# Fitting a two-helix minibinder to a Sel1 repeat protein

How can one small protein satisfy a surface that mixes charged and oily groups? Hydrophobic side chains favor burial, while charged ones need water or a polar partner. The target, a Sel1 repeat protein from Pseudomonadota, presents both kinds side by side on its helices.

Target sequence: MLISVTATAMLTGWSERTVWRRFSGHIVKSETSSGRSMVPLDLVQPHLCISLSPEDALVLAKADAGDADAQNEVALLFLTEGKPEWAIGWLELAAKHGHADAMNLLGTCYIEGNGVPKNDNLGIAYIAKAAANGHVISQRQMDFIRGRPETPKDPSST

Starting binder sequence: MSKKRRKEVELKRVKRRFLVTLRQLKRLIFKYDELGHGTPELVRAVLQAVEDDKEANVRAVLNAR

Computed backbone of the complex, before any changes:
Amino acid sequence: MLISVTATAMLTGWSERTVWRRFSGHIVKSETSSGRSMVPLDLVQPHLCISLSPEDALVLAKADAGDADAQNEVALLFLTEGKPEWAIGWLELAAKHGHADAMNLLGTCYIEGNGVPKNDNLGIAYIAKAAANGHVISQRQMDFIRGRPETPKDPSST
Amino acid sequence: MSKKRRKEVELKRVKRRFLVTLRQLKRLIFKYDELGHGTPELVRAVLQAVEDDKEANVRAVLNAR
């Protein structure tokens, strides 16, 4: 299985220059991925702060190909293992593609200072963006953050 | 990979997402409770939304062809 130099850098925390230096001679061009430079995943795995199952490796390949749901799932692997710093880049990619769960998770990371410096305003902005896109959990979180109870529109007829 | 195994993998992912969401929600509630925000009704509504999201995702996995 191959993954891009960019994904390798995200997973290891190394610069792309370091990825090129460490894996020179093993980097190949992908014919199907717009000629992206690719690294064998088995060479990358010893350098990760988490263990990948074969199923997780398949999700990683989809995430590297630009699948926003898969990018969110890769971030959740890191969050589950208490490695939030490695999750942020994947959440940013998924949120950029309009993924509402990723906007919510990223926003919560900013509010907590989890993997990023704390930034309440940016965190609330991400949750509000998810809420505006129809994300129900984010809508209820915005109600809670604002301190306003949810009330029916027709109070007398229901 | 068999249909049964694929569904098992997807259910594991749903559980992972749910547990992360709950953990983050607890921290959010704790933060804003100190500021006098939030009522029992608002907390219940957020928790219900998280539970409803989990149930919808589980149903979608089990109903997939």

The binder has two helices joined by a loop. Each step makes one or two swaps in the parent, the best design so far. Every structure and every change in binding described here is a computed prediction, with no measurement behind it.

## Along the binder's first helix

Step 1. What does Q24R+R27G do in the middle of helix 1?

Result: Computed binding drops sharply, and the parent stays. In the parent, Gln24 rests against target Thr108 and Arg27 against target Glu112. The variant cannot be placed reliably, so its contacts are unknown, and neither swap can be blamed alone.

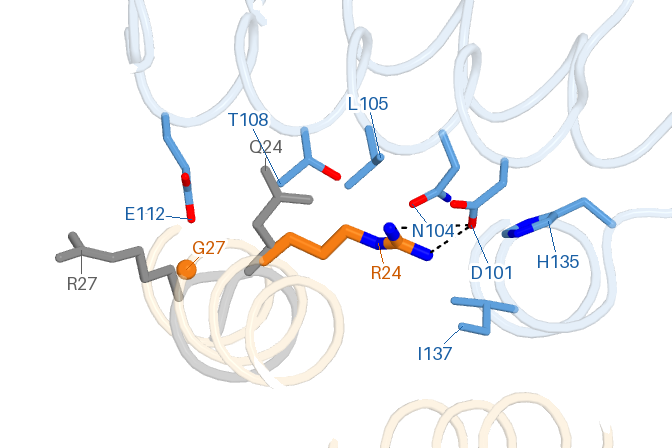
Q24R+R27G near target Leu105, Thr108 and Glu112, with old side chains in gray, new ones in orange and target residues in blue. In every panel, a dashed line is a polar contact in that particular model; the text follows the consensus of the predictions, so the two can differ.

Step 2. How does R27N+D53F, with a swap in each helix, fare?

Result: The pair is predicted to be very harmful and is dropped. It removes the positive charge beside target Glu112 and puts a bulky ring where binder Asp53 meets target Ile137. Either could matter, but no dependable model of the complex emerges.

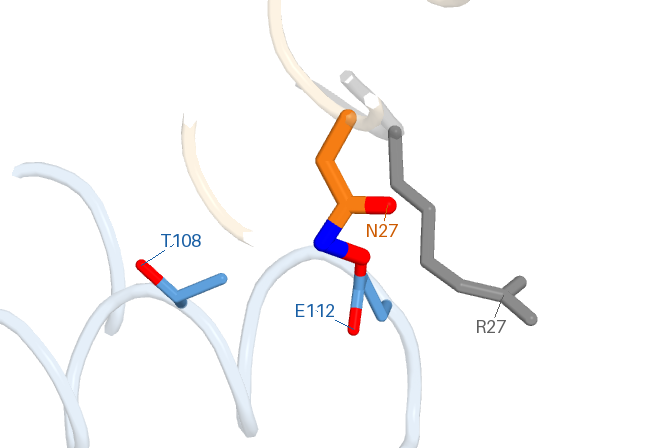
R27N beside target Thr108 and Glu112.

Step 3. What follows from R13N+V50I, in helices 1 and 2 respectively?

Result: Computed binding goes down, so the parent is kept. Binder Arg13 hydrogen-bonds to the backbone of target Glu55 and lies against Glu73; Asn13 touches and hydrogen-bonds to Glu73 only. Binder Ile50 meets target Ile137 as valine does, and Thr21 joins it there. Losing a positive charge among acids may be the cost, though the swaps are not separated.

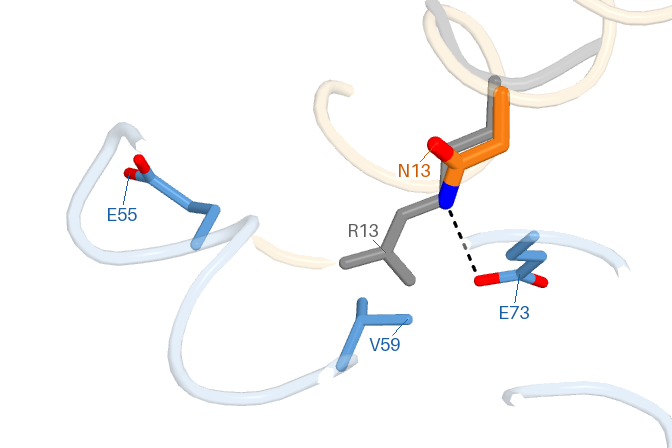
R13N with target Glu55, Val59 and Glu73.

Step 4. What happens with R23I+Q24V, at neighboring positions in helix 1?

Result: A large fall in computed binding rules the pair out, and its position on the target is uncertain. Isoleucine's side chain cannot make the hydrogen bond from binder Arg23 to the backbone of target Leu79, and valine offers target Thr108 no polar group. Adjacent beta-branched residues may also weaken the helix.

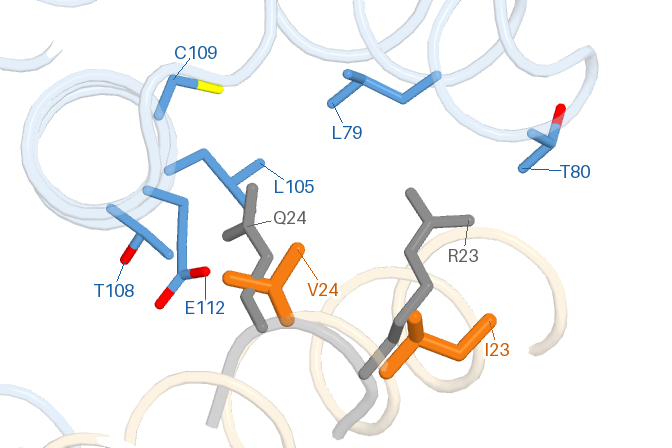
R23I+Q24V near target Leu79, Thr80 and Thr108.

Step 5. How does Y32L, late in helix 1, compare with the parent?

Result: It is predicted to be harmful and is not kept. Leucine still touches target Phe144 and Ile145, as tyrosine does, but binder Lys31 loses its salt bridge to target Asp120. The larger ring may fill this hydrophobic patch better and steady its neighbor.

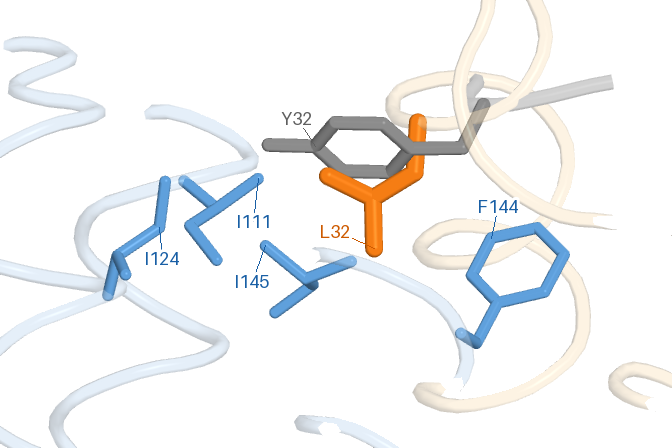
Y32L among target Ile111, Ile124, Phe144 and Ile145.

## Around target Ile137 and Phe144

Step 6. What does D33G do near the end of helix 1?

Result: Computed binding goes up, and this variant becomes the parent. Both aspartate and glycine only graze target Phe144, so the contacts do not explain the gain. Removing a negative charge near a hydrophobic patch is one possible reason.

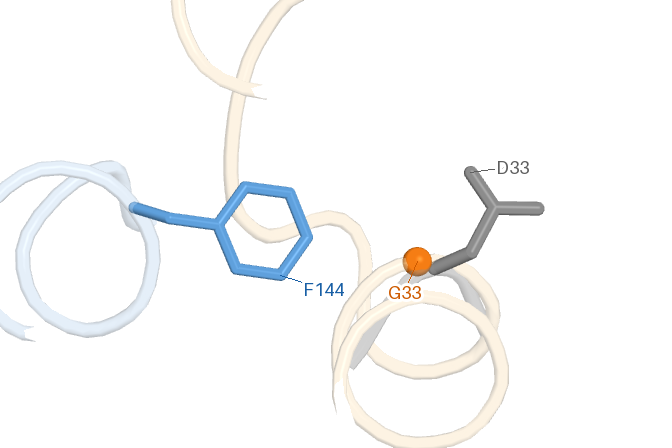
D33G near target Phe144.

Step 7. What about G33Q at the same position?

Result: Computed binding is about level, and Gly33 stays. Glutamine also makes only glancing contact with target Phe144. Since two very different neutral residues perform alike, the previous gain probably reflects losing aspartate more than gaining glycine.

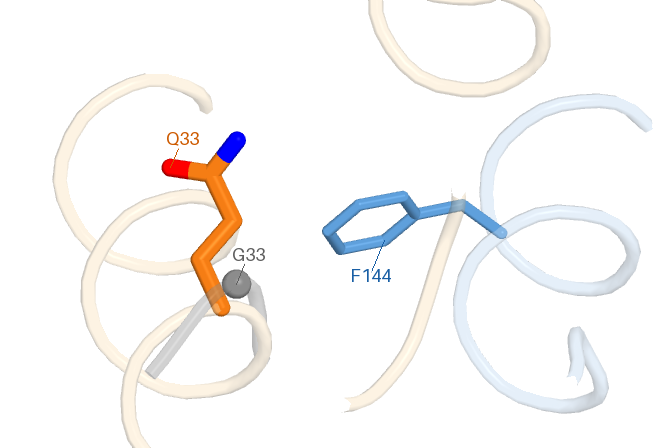
G33Q near target Phe144.

Step 8. What comes of M1R+A49Y, at the binder's first residue and in helix 2?

Result: Computed binding falls steeply, leaving the parent in place. Binder Met1 hardly reaches target Glu55, whereas Ala49 sits against target Ile137 and Arg140. Crowding by tyrosine is a plausible cause, but there is no trustworthy structure or single swap to confirm it.

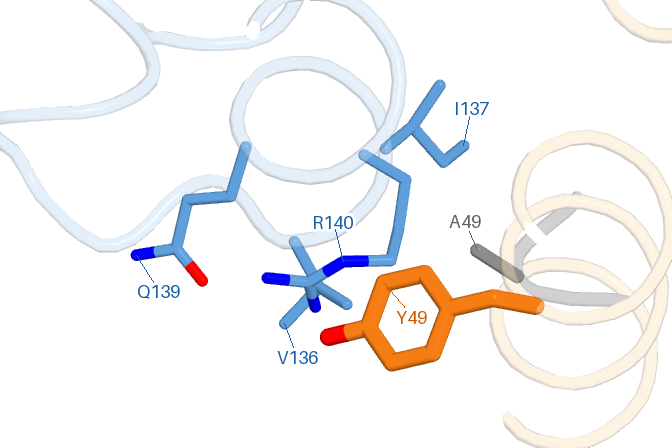
A49Y laid onto the parent's pose, with target Val136, Ile137 and Arg140.

Step 9. How does R17K+V50L, spanning both helices, perform?

Result: The pair is predicted to be helpful and is carried forward. Like arginine, binder Lys17 touches target Leu76 and forms a salt bridge with Asp101, but it also nestles against that aspartate. Binder Arg16 gains a salt bridge to target Glu73, while Leu50 has less contact with target Ile137 than valine does. The fit among the acids may explain the gain, though neither swap is isolated.

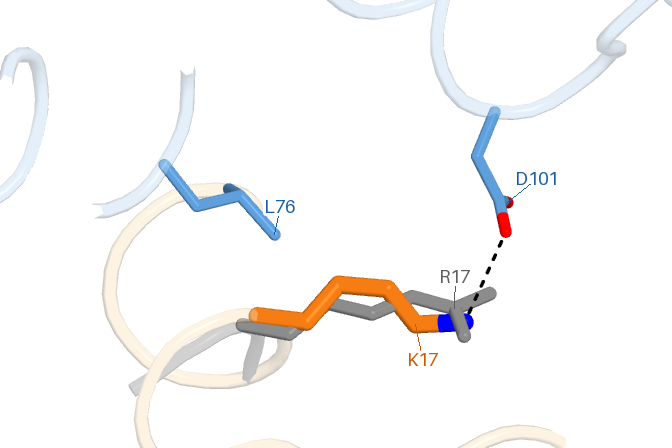
R17K with target Leu76 and Asp101.

Step 10. What is the effect of V43A in helix 2?

Result: Computed binding rises, and Ala43 joins the parent. Val43 has no consistent target contact at this stage, yet alanine lies against target Phe144. Binder Leu25 gains contact with target Ile137 and Gln141, and Leu28 with Gln141. Meanwhile, binder Arg16 loses its salt bridges and Lys17 its close fit against target Asp101. The smaller side chain may let the binder settle closer around Phe144.

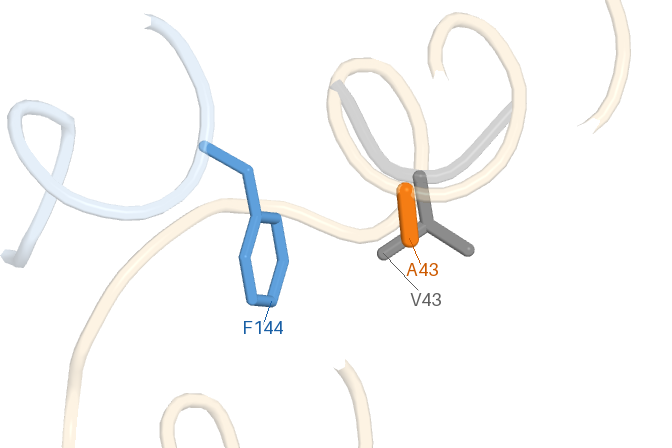
V43A beside target Phe144.

## The binder's loop and flanking helices

Step 11. What does F30A change in helix 1?

Result: The swap is predicted to be harmless, with no clear gain, and the parent keeps Phe30. Neither residue holds a lasting contact with the target, which probably explains the tolerance. Elsewhere, binder Lys31 gains a hydrogen bond to the backbone of target Ile111, and Leu28 leaves target Gln141.

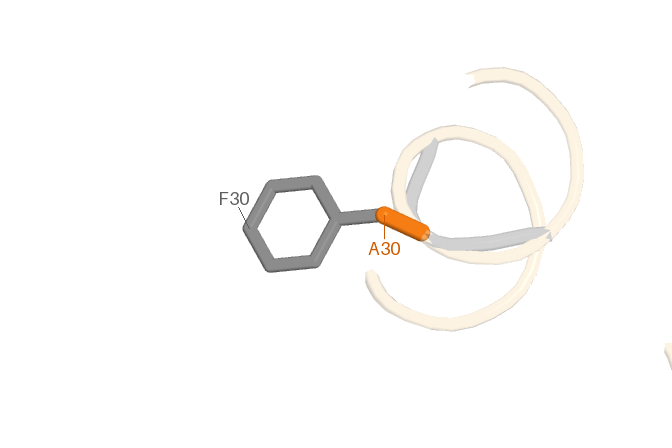
F30A, with no target residue close enough to be drawn.

Step 12. How does G38E+V46Q, in the loop and helix 2, turn out?

Result: Computed binding is much lower, and both swaps are discarded. Binder Gly38 makes a backbone-to-backbone hydrogen bond with target Phe144, whereas Glu38 merely touches that residue. Gln46 keeps valine's contacts with target Arg140 and Gln141. Binder Leu25, Leu28 and Ile29 lose hydrophobic contacts, although Leu28 and His37 find new ones. The loop may need glycine's backbone freedom, or position 46 a nonpolar side chain.

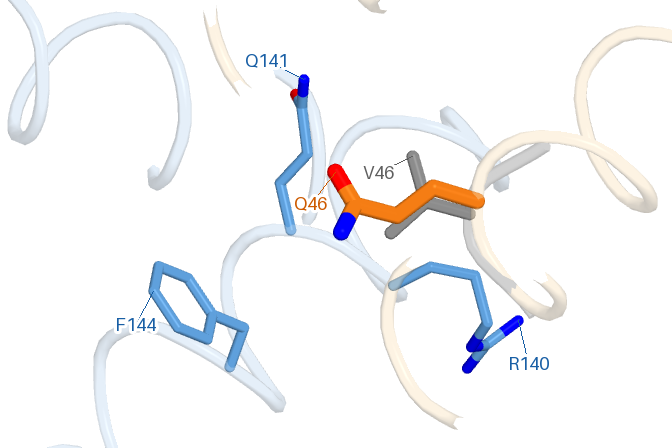
V46Q with target Arg140, Gln141 and Phe144.

Step 13. What happens with R16H+V20A, a turn apart in helix 1?

Result: The prediction is strongly harmful, so the parent stands. Binder Arg16 and Val20 together cover target Leu76, Leu77, Leu79 and Thr80. Shortening both probably uncovers this leucine patch, although the variant yields no reliable bound structure.

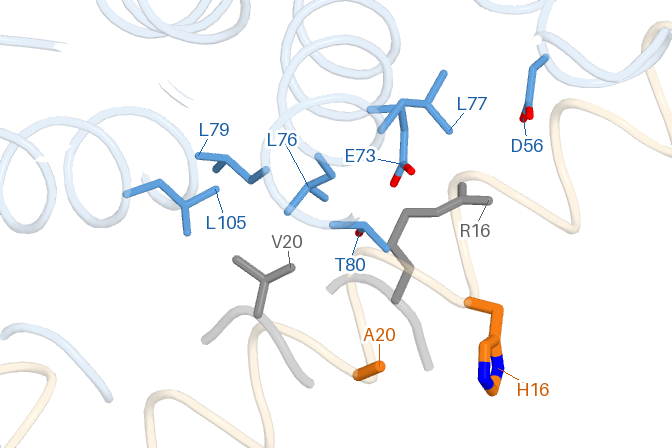
R16H+V20A laid onto the parent's pose, with target Leu76, Leu77, Leu79 and Thr80.

Step 14. What does R27G do by itself in helix 1?

Result: Computed binding goes far down, and Arg27 is retained. Glycine scarcely reaches target Glu112, against which arginine lies. Binder Leu28 also loses target Ile145, and Tyr32 loses target Ile111 and Ile124. Asparagine here also accompanies a large loss in step 2, suggesting that arginine's reach or charge matters, beyond any loosening of the helix by glycine.

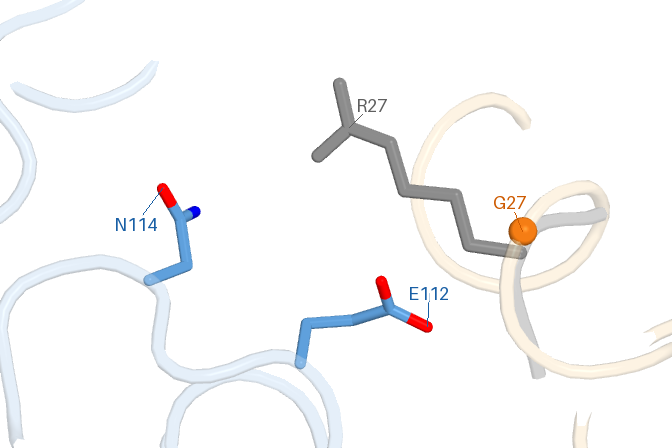
R27G near target Glu112 and Asn114.

Step 15. Where does T21R+A43I, with a swap in each helix, lead?

Result: Computed binding suffers heavily, and the parent is unchanged. Binder Thr21 just brushes target Leu105; Arg21 rests on it, forms a salt bridge with Asp101 and hydrogen-bonds to Asn104. Ile43 still meets target Phe144, but binder Leu25 loses the contacts gained in step 10, and Leu28 loses target Ile145. Bulk at position 43 may push the helices off this patch, though Arg21 could contribute.

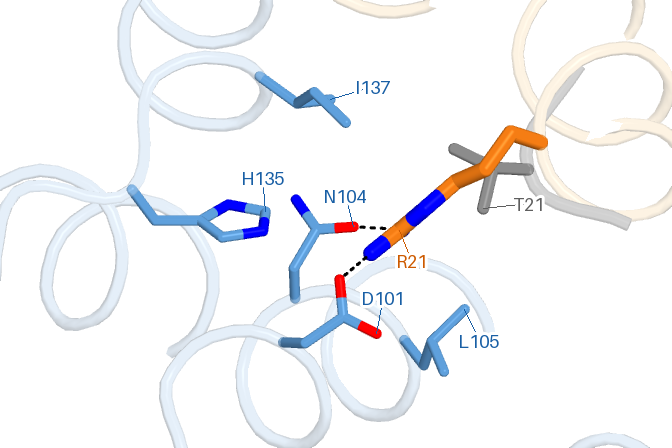
T21R with target Asp101, Asn104 and Leu105.

Step 16. What is the outcome of R16Q+H37M, in helix 1 and the loop?

Result: The pair is predicted to be very harmful and is set aside. In the parent, Arg16 lies across target Leu76, Leu77 and Thr80, while His37 touches target Arg148 and hydrogen-bonds to the backbone of Ile145. Glutamine is shorter and neutral, and methionine's side chain cannot replace that bond. Either loss may count, but the variant has no well-defined placement.

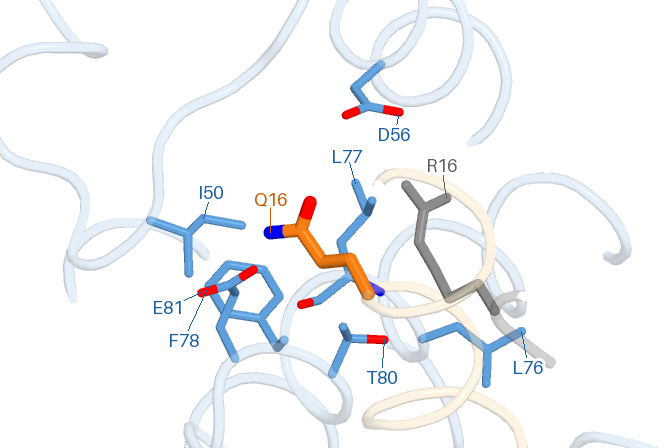
R16Q laid onto the parent's pose, with target Asp56, Leu76, Leu77 and Thr80.

## Polar patches and the interface rim

Step 17. How does R13K+L25S, both in helix 1, fare?

Result: Computed binding goes up, making this the parent. Binder Lys13 stays against target Glu73 but gives up arginine's hydrogen bond to Glu55. Ser25 trades leucine's contacts with target Ile137 and Gln141 for a hydrogen bond to Gln141. Binder Arg16 regains its salt bridge to target Glu73, Lys17 settles on Asp101, and Thr21 meets Ile137. A small polar partner may suit Gln141, but the credit belongs to the pair.

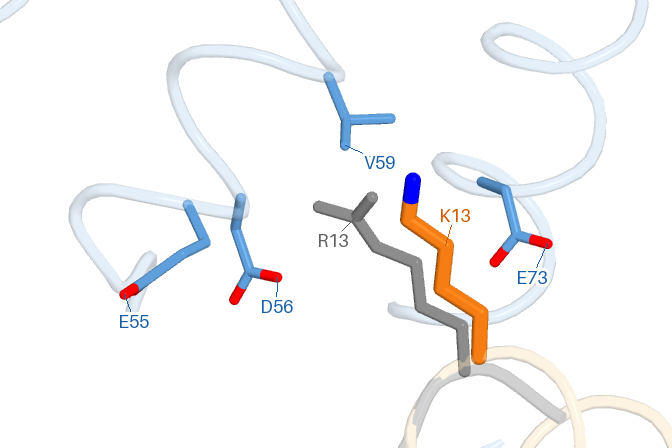
R13K with target Glu55, Asp56, Val59 and Glu73.

Step 18. What does A45E do in helix 2?

Result: Computed binding hardly moves, and Ala45 stays. Alanine only skims target Arg140, while glutamate comes near the like charge of target Asp143. Water may screen that repulsion at the rim.

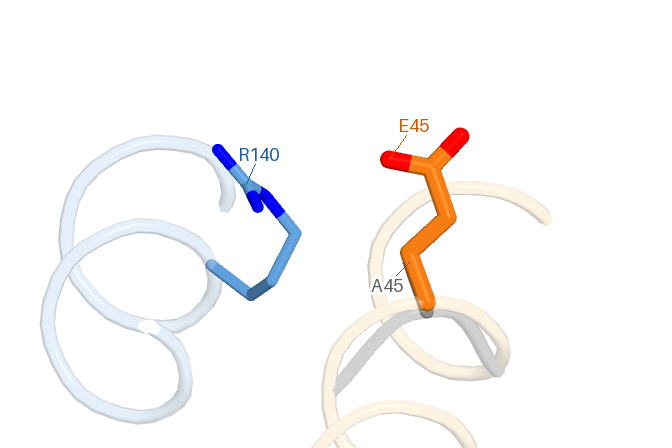
A45E near target Arg140.

Step 19. What follows from H37R+T39S in the loop?

Result: The pair is predicted to be roughly neutral and is not adopted. Binder Arg37 keeps histidine's contact with target Ile145 but lacks its hydrogen bond, suggesting that this bond is dispensable. Binder Thr39 grazes target Phe144 and Pro149, and serine only Phe144.

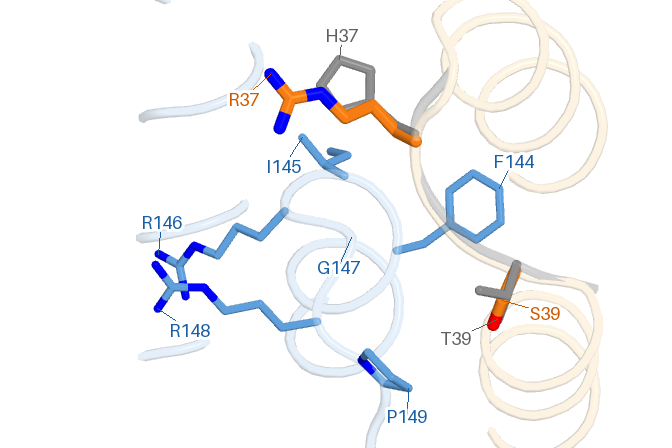
H37R+T39S beside the target stretch from Phe144 to Pro149.

## The whole interface

The best design comes from step 17. It carries R13K+R17K+L25S+D33G+V43A+V50L, its computed binding is far above that of the start, and its interface is predicted with confidence.

Final binder sequence: MSKKRRKEVELKKVKRKFLVTLRQSKRLIFKYGELGHGTPELARAVLQALEDDKEANVRAVLNAR

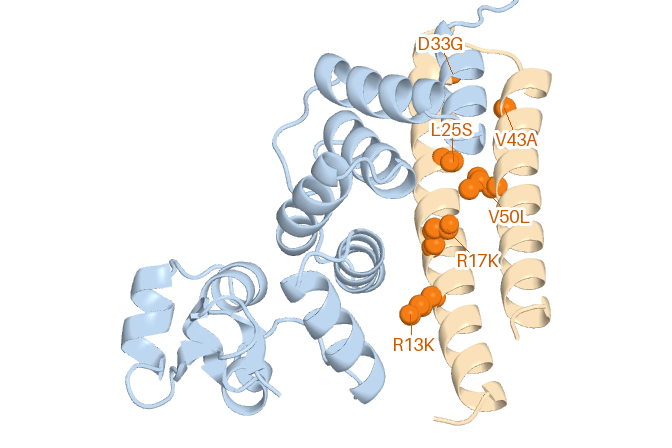
The final complex, with the target in pale blue, the binder in pale orange and side chains that differ from the start as orange spheres.

The predictions favor long, positive side chains facing the target's acids: binder Lys13 and Arg16 at Glu73, Lys17 at Asp101, and Arg27 at Glu112, the last supported by a single swap. Binder Arg16 and Val20 also cover the patch around target Leu76. Neutral polar groups suit the middle, where binder Gln24 and Ser25 hydrogen-bond to target Thr108 and Gln141, although these positions are only changed in paired swaps.

Around target Phe144 and Ile145, the predictions favor an aromatic residue at binder position 32, a small one at 43 and an uncharged one at 33. In the model, binder Leu28, Ile29 and Leu42 add hydrophobic cover and Gly38 bonds to the target backbone, while Val46, Ala49 and Leu50 line the target helix from Ile137 to Gln141.

For predicted binding, avoid shortening binder Arg27, exchanging Tyr32 for leucine or enlarging Ala43. Paired swaps also caution, less directly, against shortening Arg16 or Val20, enlarging Ala49, and replacing Arg23, Gln24, Gly38 or Val46. Judge each swap across the whole interface, because a new salt bridge can come with lost hydrophobic contact elsewhere.